# Designing a minibinder against a bacterial WGR domain

The target was a WGR domain-containing protein from Candidatus Bandiella numerosa. Its binding site comprised a sheet face, a strand along the sheet's edge and a neighbouring loop.

Target sequence: MTNSLKYKAKYSSALPVIQSHLWKRYYFESKDRYYIVILQQDLFHEWSIIKCYGGKDNKLGNLIIQSCDSYDEAINEIEEIKKTRKAHKYVLKYRK

The starting minibinder, 88 residues long: LTEEELMRLVREAESMDPEAPPLTISTASSKAPFLSKKNRRKIMKAIAKIMSRMLARELGGGRSFHFRVRLASASGSDEEEEEVSASQ

Backbone model:
């Protein structure tokens, strides 16, 4: 019986590793609207996408918190968002 | 992880730098089935508060933002929707 088996059994119930270097923020905007997308891990360290959008002059906006099964699924969703925002004439102002 | 411990982590995250990682709960059914409706609302309000502060920094000024908040699962089903306020 080895210590690595003990550690592996112990960590099998642990939360996924935080990979903060993969977290991204995208700031899209048009003349009078904003669309913010955040790729990050949630409190359970699982991948999620936060979408926050609305009119710049409007006090009511939309906030969607979407869970993802994997980083790859999250990235695929991000790429679809980029495509849609560009088609709707948004310009990416910031990434990071 | 207990409900009390989770809510402590939420409060800690809410008090951190507004540019710090926003809180998300991907689904309560798979990871936090123990969360009461009241505490789910508190988490959504905390996330909205963080996002409102971030928006104020990006768009300038001290505007107050309200959000229609929706939690969505990986399966594409909406799990919860509430309108919450995040004032300055």
């Amino acid at each position: 019986m080895t210590n690595s088996l003990k550690y592996k059994a112990k960590y099998s119930s642990a939360l996924p590793v935080i990979q903060s270097h993969l977290w991204k923020r995208y700031y899209f905007e048009s003349k009078d609207r904003y669309y913010i997308v955040i790729l990050q891990q949630d409190l359970f360290h699982e991948w999620s996408i936060i979408k926050c959008y609305g009119g710049k002059d409007n006090k009511l906006g939309n906030l969607i918190i979407q869970s993802c099964d994997s980083y790859d699924e999250a990235i695929n969703e991000i790429e679809e968002i980029k495509k849609t925002r560009k088609a709707h004439k948004y310009v990416l102002k910031y990434r990071k | 992880l207990t409900e009390e411990e989770l809510m402590r982590l939420v409060r800690e995250a809410e008090s951190m730098d507004p540019e710090a990682p926003p809180l998300t709960i991907s689904t309560a059914s798979s990871k936090a089935p123990f969360l009461s409706k009241k505490n789910r609302r508190k988490i959504m309000k905390a996330i909205a508060k963080i996002m409102s502060r971030m928006l104020a920094r990006e768009l300038g000024g001290g505007r107050s933002f309200h959000f229609r908040v929706r939690l969505a699962s990986a399966s594409g089903s909406d799990e919860e929707e509430e309108e919450v306020s995040a004032s300055q």

All structures and binding effects here were computed, and none is an experimental finding. A script chose the replacements, and each variant was compared with the template, the best design up to that point.

1. In Leu6Ile + Glu19Gln + Lys31Trp, the binder's Leu6 had rested on target Leu43, Glu19 had grazed target Arg25, and Lys31 had lain against target Phe44 while salt-bridging Glu46. The combination produced looser predicted binding and was dropped. None of the new residues kept a steady contact, and the binder shifted, losing a backbone hydrogen bond to target Leu43. A weakened hold on that loop was a plausible cause.

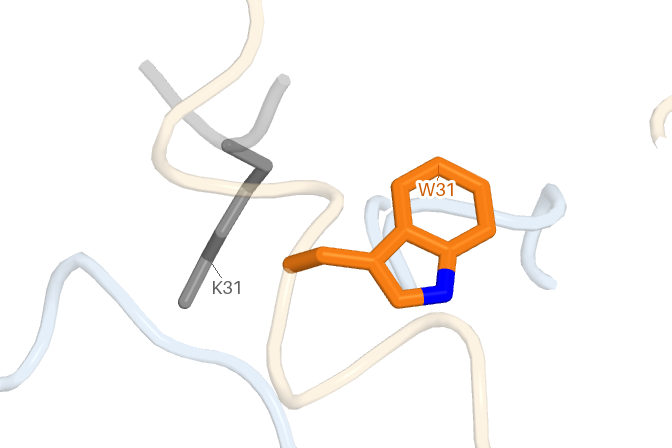
Lys31Trp, with the old binder laid onto the new pose and no target residue near enough to draw; close-ups show old side chains in gray, new ones in orange and target residues in blue. Here and below, any dashes link polar atoms that lie close in one sampled model; the text counts only contacts that most of the models share.

2. Ser15Gly + Ala20Tyr + Ala72Leu replaced a serine with no steady contact, an alanine brushing target Arg25, and a strand alanine that touched target Gln66 and paired backbones with Ile65 and Ser67. According to the model, this likely enhanced binding, and it became the template. Gly15 and Tyr20 added little contact, but Leu72 kept the pairing and also reached target Ile64. That added nonpolar packing may have helped, though it was never tested alone.

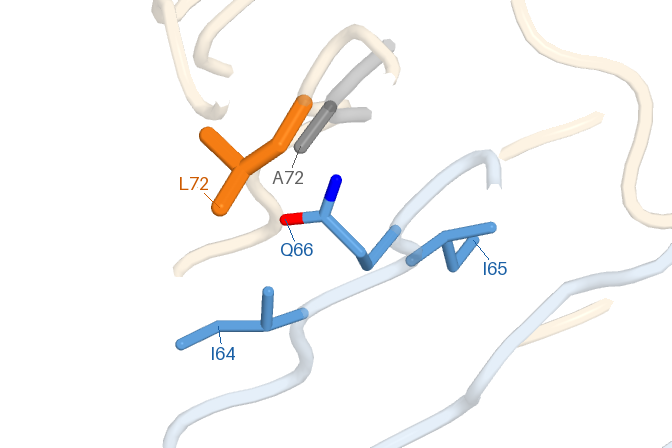
Ala72Leu with target Ile64, Ile65 and Gln66.

3. Before Thr27Leu + Met54Ile + Ser73Asn, the binder's Thr27 lay on target Phe44, Met54 on Ile38, and Ser73 loosely beside Gln66 and Ser67. The set was a predicted gain for binding and was carried forward. Leu27 covered both target Leu43 and Phe44, Ile54 met Arg25 instead of Ile38, and Asn73 stayed peripheral. Better coverage of the greasy loop perhaps outweighed contacts lost at target Trp23, Gln40 and Ile50.

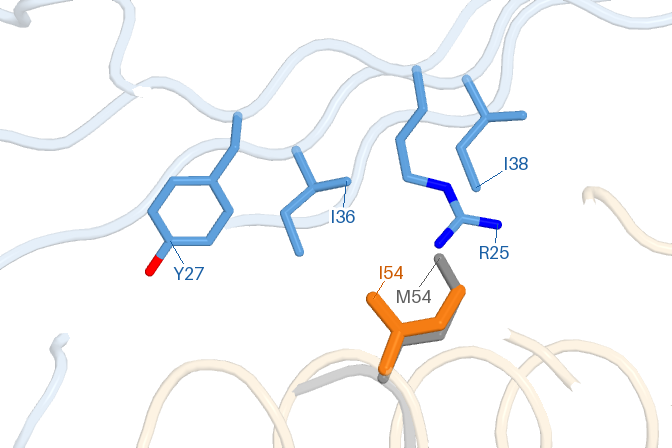
Met54Ile with target Arg25, Tyr27, Ile36 and Ile38.

4. Leu35Ile + Met44Arg + Ser77Glu changed binder residues that had no steady hold on the target. Modelled binding appeared unaffected, so the template stayed. The new side chains were equally uninvolved, which probably explained why the added charges were tolerated.

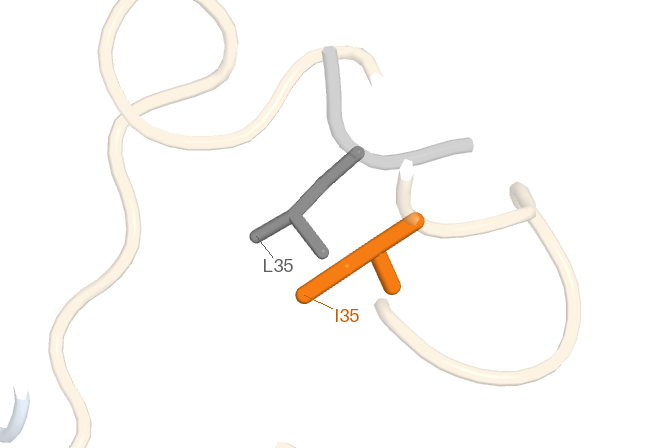
Leu35Ile, with no target residue near enough to draw.

5. Ala48Val enlarged a helix residue that only skimmed target Leu63. The binder was predicted to bind about as before, and alanine was retained. Valine also just skimmed Leu63, so its extra bulk apparently bought no useful packing.

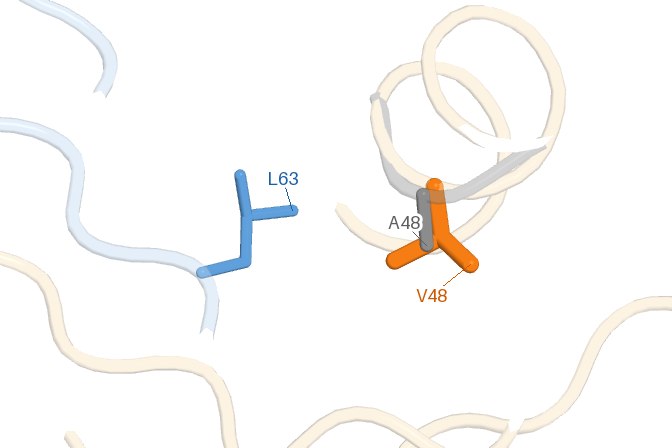
Ala48Val beside target Leu63.

6. In Val10Trp + Leu59Tyr + Ala74Gln, the binder's Val10 had brushed target Leu43, Leu59 had leaned on Tyr34 and Lys56, and Ala74 on Cys68. The result was a poorer predicted binder and was set aside. Trp10 stayed marginal, Tyr59 added target Glu29, and Gln74 reached Asp69 and hydrogen-bonded to Glu73. However, the binder's hydrogen bonds from Pro18 to target Arg25 and from Glu58 to target Tyr94 disappeared, possibly costing more than the new contacts returned.

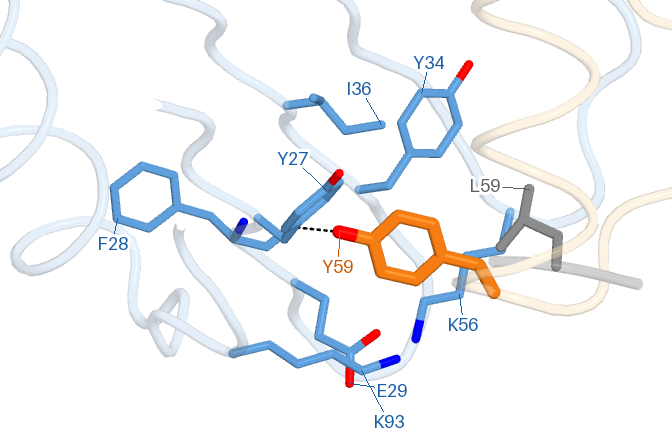
Leu59Tyr with nearby target residues including Glu29, Tyr34 and Lys56.

7. Arg8His altered a first-helix residue with no stable target contact. It produced equivalent predicted binding and was not kept. Histidine found no steady partner either, and new binder contacts with target Trp23 and Gln40 brought no evident benefit.

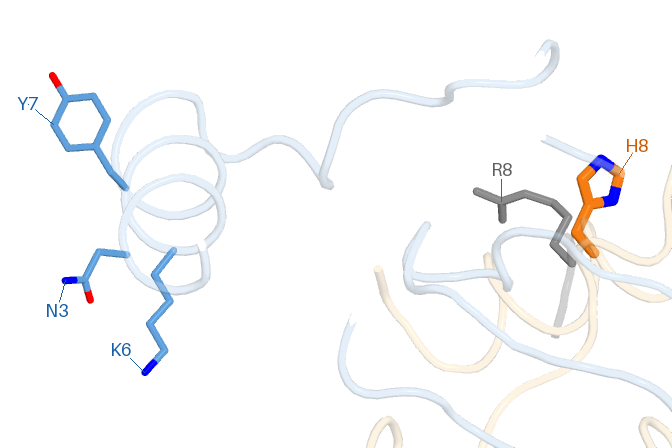
Arg8His with target Asn3, Lys6 and Tyr7.

8. Val10Pro + Ser30Asp + Ala74Ile replaced the valine near target Leu43, a serine without steady contacts, and the alanine against target Cys68. The model suggested greatly diminished binding, and the variant was discarded. It could not be placed confidently on the target. Proline may have disrupted the first helix, or isoleucine may have crowded Cys68.

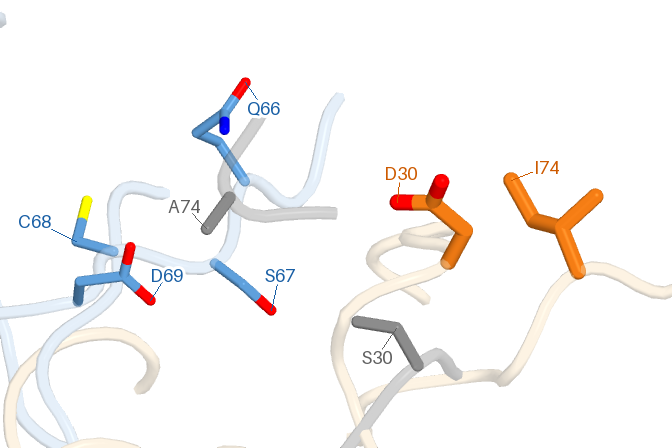
Ala74Ile and Ser30Asp, laid onto the earlier design's pose, with target Gln66, Ser67, Cys68 and Asp69.

9. Phe34Tyr added a hydroxyl to a binder ring that lightly touched target Phe44. It was binding-neutral in the prediction, leaving the template unchanged. Tyrosine made the same glancing contact, suggesting that the hydroxyl had little to do.

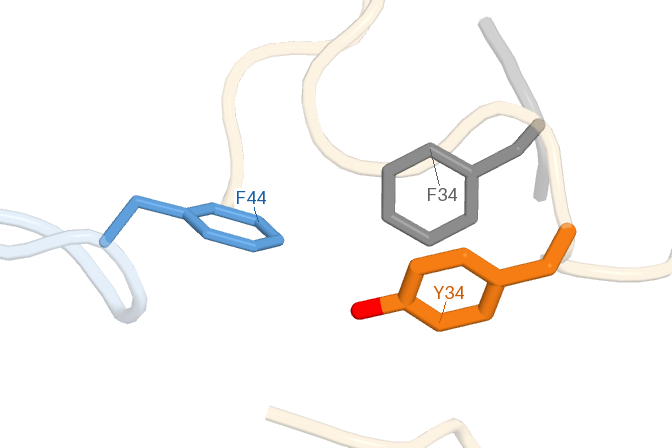
Phe34Tyr beside target Phe44.

10. Ahead of Arg8Asn + Ser26Lys + Ile54Gln, the binder's Arg8 had no steady partner, Ser26 hydrogen-bonded to target Ser48, and Ile54 rested on target Arg25. Computed binding appeared diminished, and the template stood. Asn8 remained free, Lys26 salt-bridged target Glu46 and touched Ser67, and Gln54 hydrogen-bonded to Arg25. Polar groups must shed water to pair, so these bonds may not have repaid the lost serine bond and isoleucine packing.

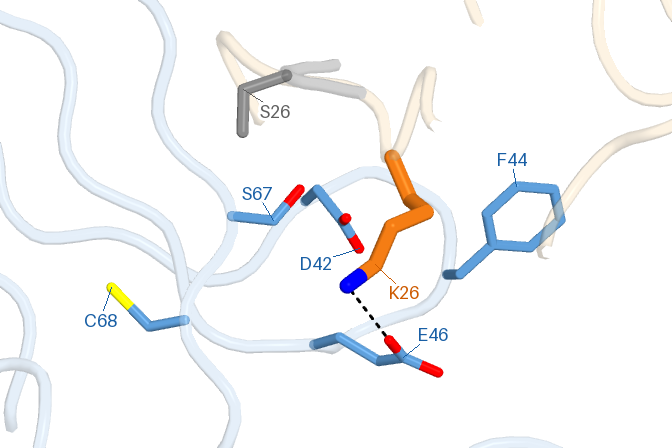
Ser26Lys, with the old binder laid onto the new pose, near target Asp42, Phe44, Glu46, Ser67 and Cys68.

11. Glu82Met removed a charge from the binder's second strand, where glutamate had no lasting target contact. The binder was now predicted to bind more readily, and this became the template. Methionine had no lasting contact either, so the interface did not explain the gain.

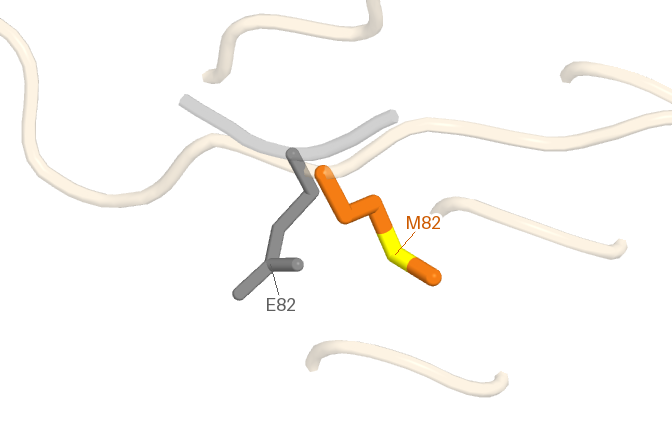
Glu82Met, with no target residue near enough to draw.

12. Glu5Gln + Lys31Leu + Leu55Thr changed an unengaged glutamate, the lysine against target Phe44 and Glu46, and the leucine on target Tyr34 and Ile36. This made an equivalent binder in the model and was not adopted. Gln5 stayed free, Leu31 kept Phe44, and Thr55 kept both partners. Neither the lysine's charge nor the leucine's full bulk seemed essential.

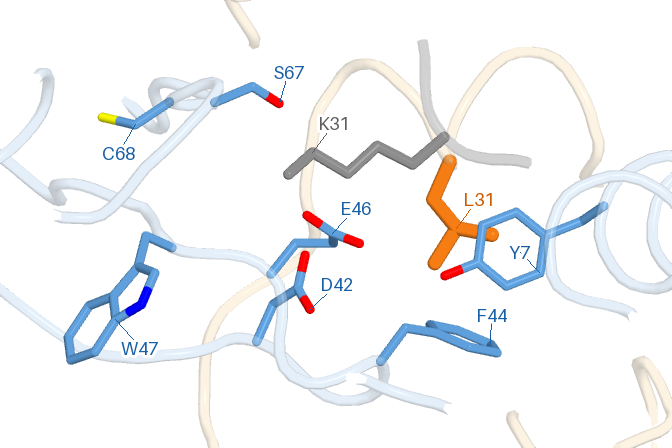
Lys31Leu with nearby target residues including Asp42, Phe44 and Glu46.

13. Ser64Asn replaced a strand residue that grazed target Lys59. It gave about the same predicted binding, so serine stayed. Asparagine lost that faint contact, which had presumably contributed little.

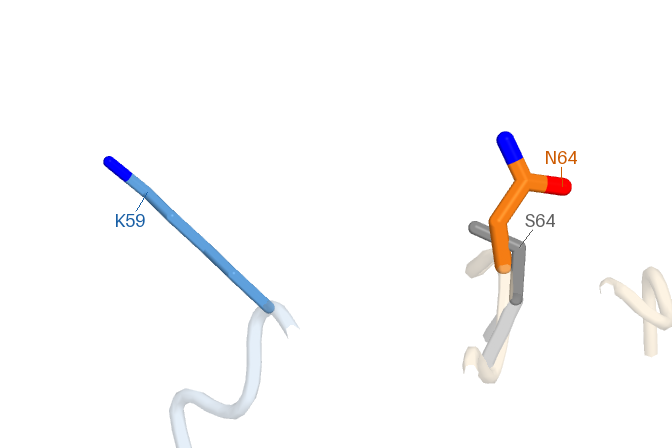
Ser64Asn near target Lys59.

14. In Thr24Ala + Met51Gln + Leu72Pro, the binder's Thr24 had brushed target Leu43, Met51 had nestled among Ile36, Ile38, Cys52 and Leu63, and Leu72 had paired with the target's edge strand. By the model's account, binding likely fell sharply, and the variant was rejected. Ala24 met target Trp23 and Gln40, Gln51 left the hydrophobic cluster for Ile50, and Pro72 lost the pairing. Glutamine suits an oily patch poorly and proline lacks a backbone NH, so either could have been responsible.

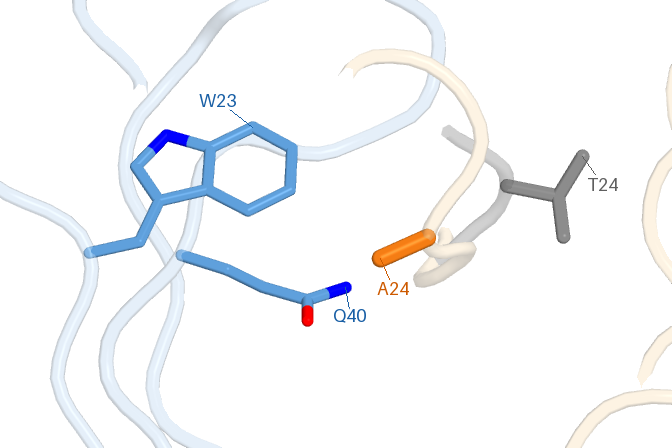
Thr24Ala, with the old binder laid onto the new pose, beside target Trp23 and Gln40.

15. Leu9Asn + Arg63Phe + Ala74Ile replaced the leucine on target Leu43, the arginine hydrogen-bonded to the backbone of target Lys56, and the alanine on target Cys68. It was a large predicted loss for binding and went no further. No reliable pose emerged. Ala74Ile had also featured in variant 8, making it a suspect, but asparagine is a poor partner for leucine and phenylalanine cannot supply arginine's hydrogen bond.

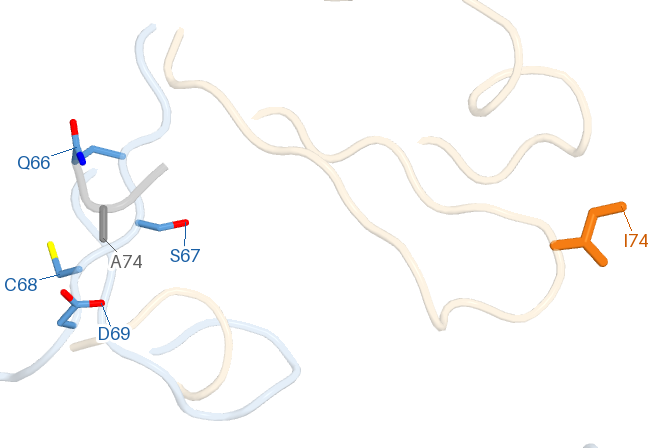
Ala74Ile, laid onto the earlier design's pose, with target Gln66, Ser67, Cys68 and Asp69.

16. Before Leu55Phe + Glu58Trp + Phe65Gln, the binder's Leu55 touched target Tyr34 and Ile36, Glu58 lay on Tyr27 and Tyr94 while salt-bridging Lys93, and Phe65 skimmed Tyr34 and Lys59. Modelled binding appeared weaker, and nothing was carried forward. Phe55 kept only Tyr34, Trp58 spread over target Arg25, Tyr27, Ile36 and Tyr94, and Gln65 bonded to the Lys59 backbone. The broader aromatic contact may not have made up for the missing salt bridge.

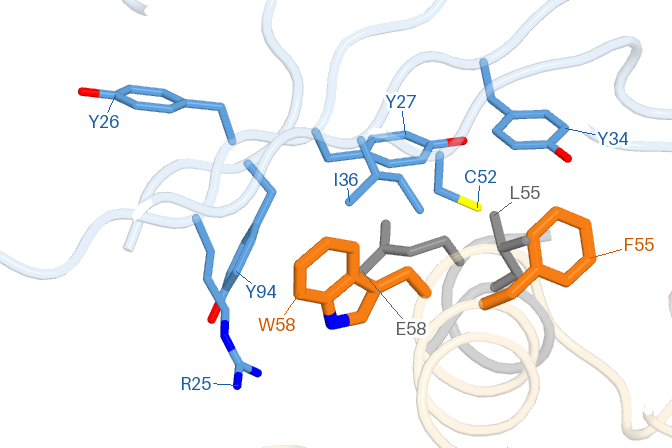
Glu58Trp and Leu55Phe with target residues including Arg25, Tyr27, Tyr34, Ile36 and Tyr94.

17. Glu5Pro + Leu9Arg + Arg63Asn changed a free helix glutamate, the leucine against target Leu43, and the arginine bonded to target Lys56. The binder was expected to bind far less readily, so the template remained. Pro5 and Arg9 made no steady contacts, Asn63 only grazed target Lys59, and the pose moved, taking binder Leu1 off target Phe44. As in variant 15, losing Leu9 and Arg63 together may have loosened both ends of the interface.

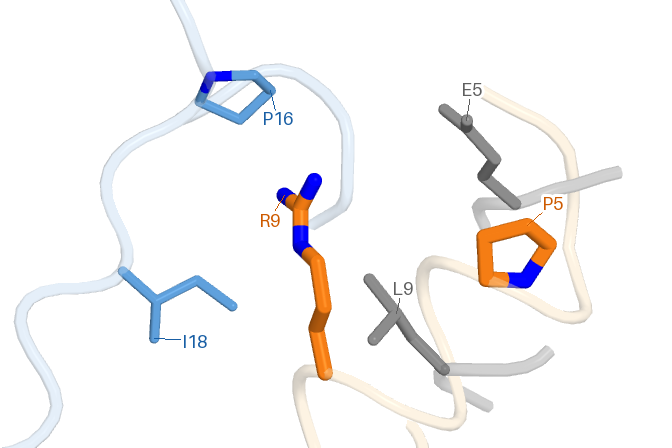
Leu9Arg and Glu5Pro, with the old binder laid onto the new pose, near target Pro16 and Ile18.

18. In Ser30Ala + Leu55Asn + Val69Ala, the binder's Ser30 had no steady partner, Leu55 sat on target Tyr34 and Ile36, and Val69 on Leu63. The variant was a poorer binder in the prediction and was not kept. Ala30 stayed free and the other new residues kept their neighbours, but binder Met51 lost target Leu63, while Leu1 and Lys31 lost Phe44. Since threonine had been tolerated at position 55, thinner packing around Leu63 seemed at least as plausible a cause as asparagine's polarity.

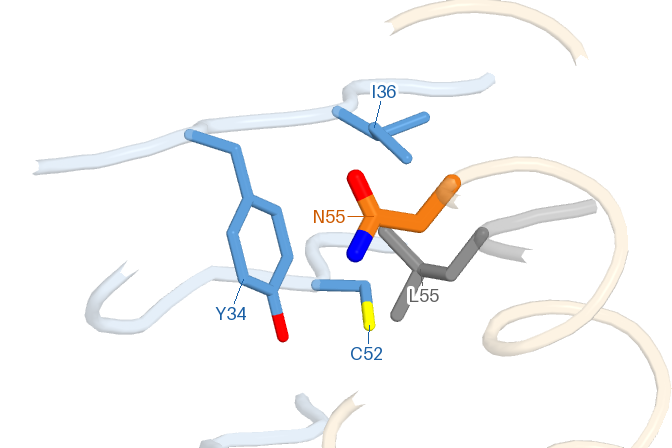
Leu55Asn with target Tyr34, Ile36 and Cys52.

The best design overall was variant 11, carrying Ser15Gly + Ala20Tyr + Thr27Leu + Met54Ile + Ala72Leu + Ser73Asn + Glu82Met. It had a confidently modelled interface and far better predicted binding than the start.

Final sequence: LTEEELMRLVREAEGMDPEYPPLTISLASSKAPFLSKKNRRKIMKAIAKIMSRILARELGGGRSFHFRVRLLNASGSDEEEMEVSASQ

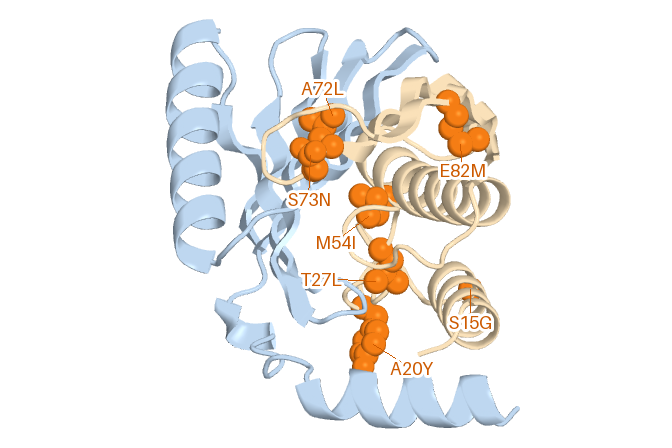
The final complex, with the target in pale blue, the binder in pale orange and side chains that differ from the start as orange spheres.

For this target, the predictions favored a binder strand pairing with the target's edge from Lys59 to Ser67, using the backbones of binder His66, Arg68, Arg70 and Leu72. They favored nonpolar side chains on the sheet face: binder Met51 amid target Ile36, Ile38, Cys52 and Leu63, Phe67 and Val69 on Leu63, Ile47 and Leu71 on Ile65, and Leu72 on Ile64. Target Leu43 and Phe44 likewise suited greasy partners, including binder Leu1, Leu6 and Leu9. At the rim, the preferred design kept binder Glu58 paired with target Lys93, Arg63 bonded to the Lys56 backbone, and a small Ala74 against Cys68.

The predictions disfavored variants with proline in the first helix or pairing strand, polar residues at binder positions 9, 51 or 54, or bulkier ones at 58 or 74. Each of those replacements came with others, so its individual cost remained uncertain.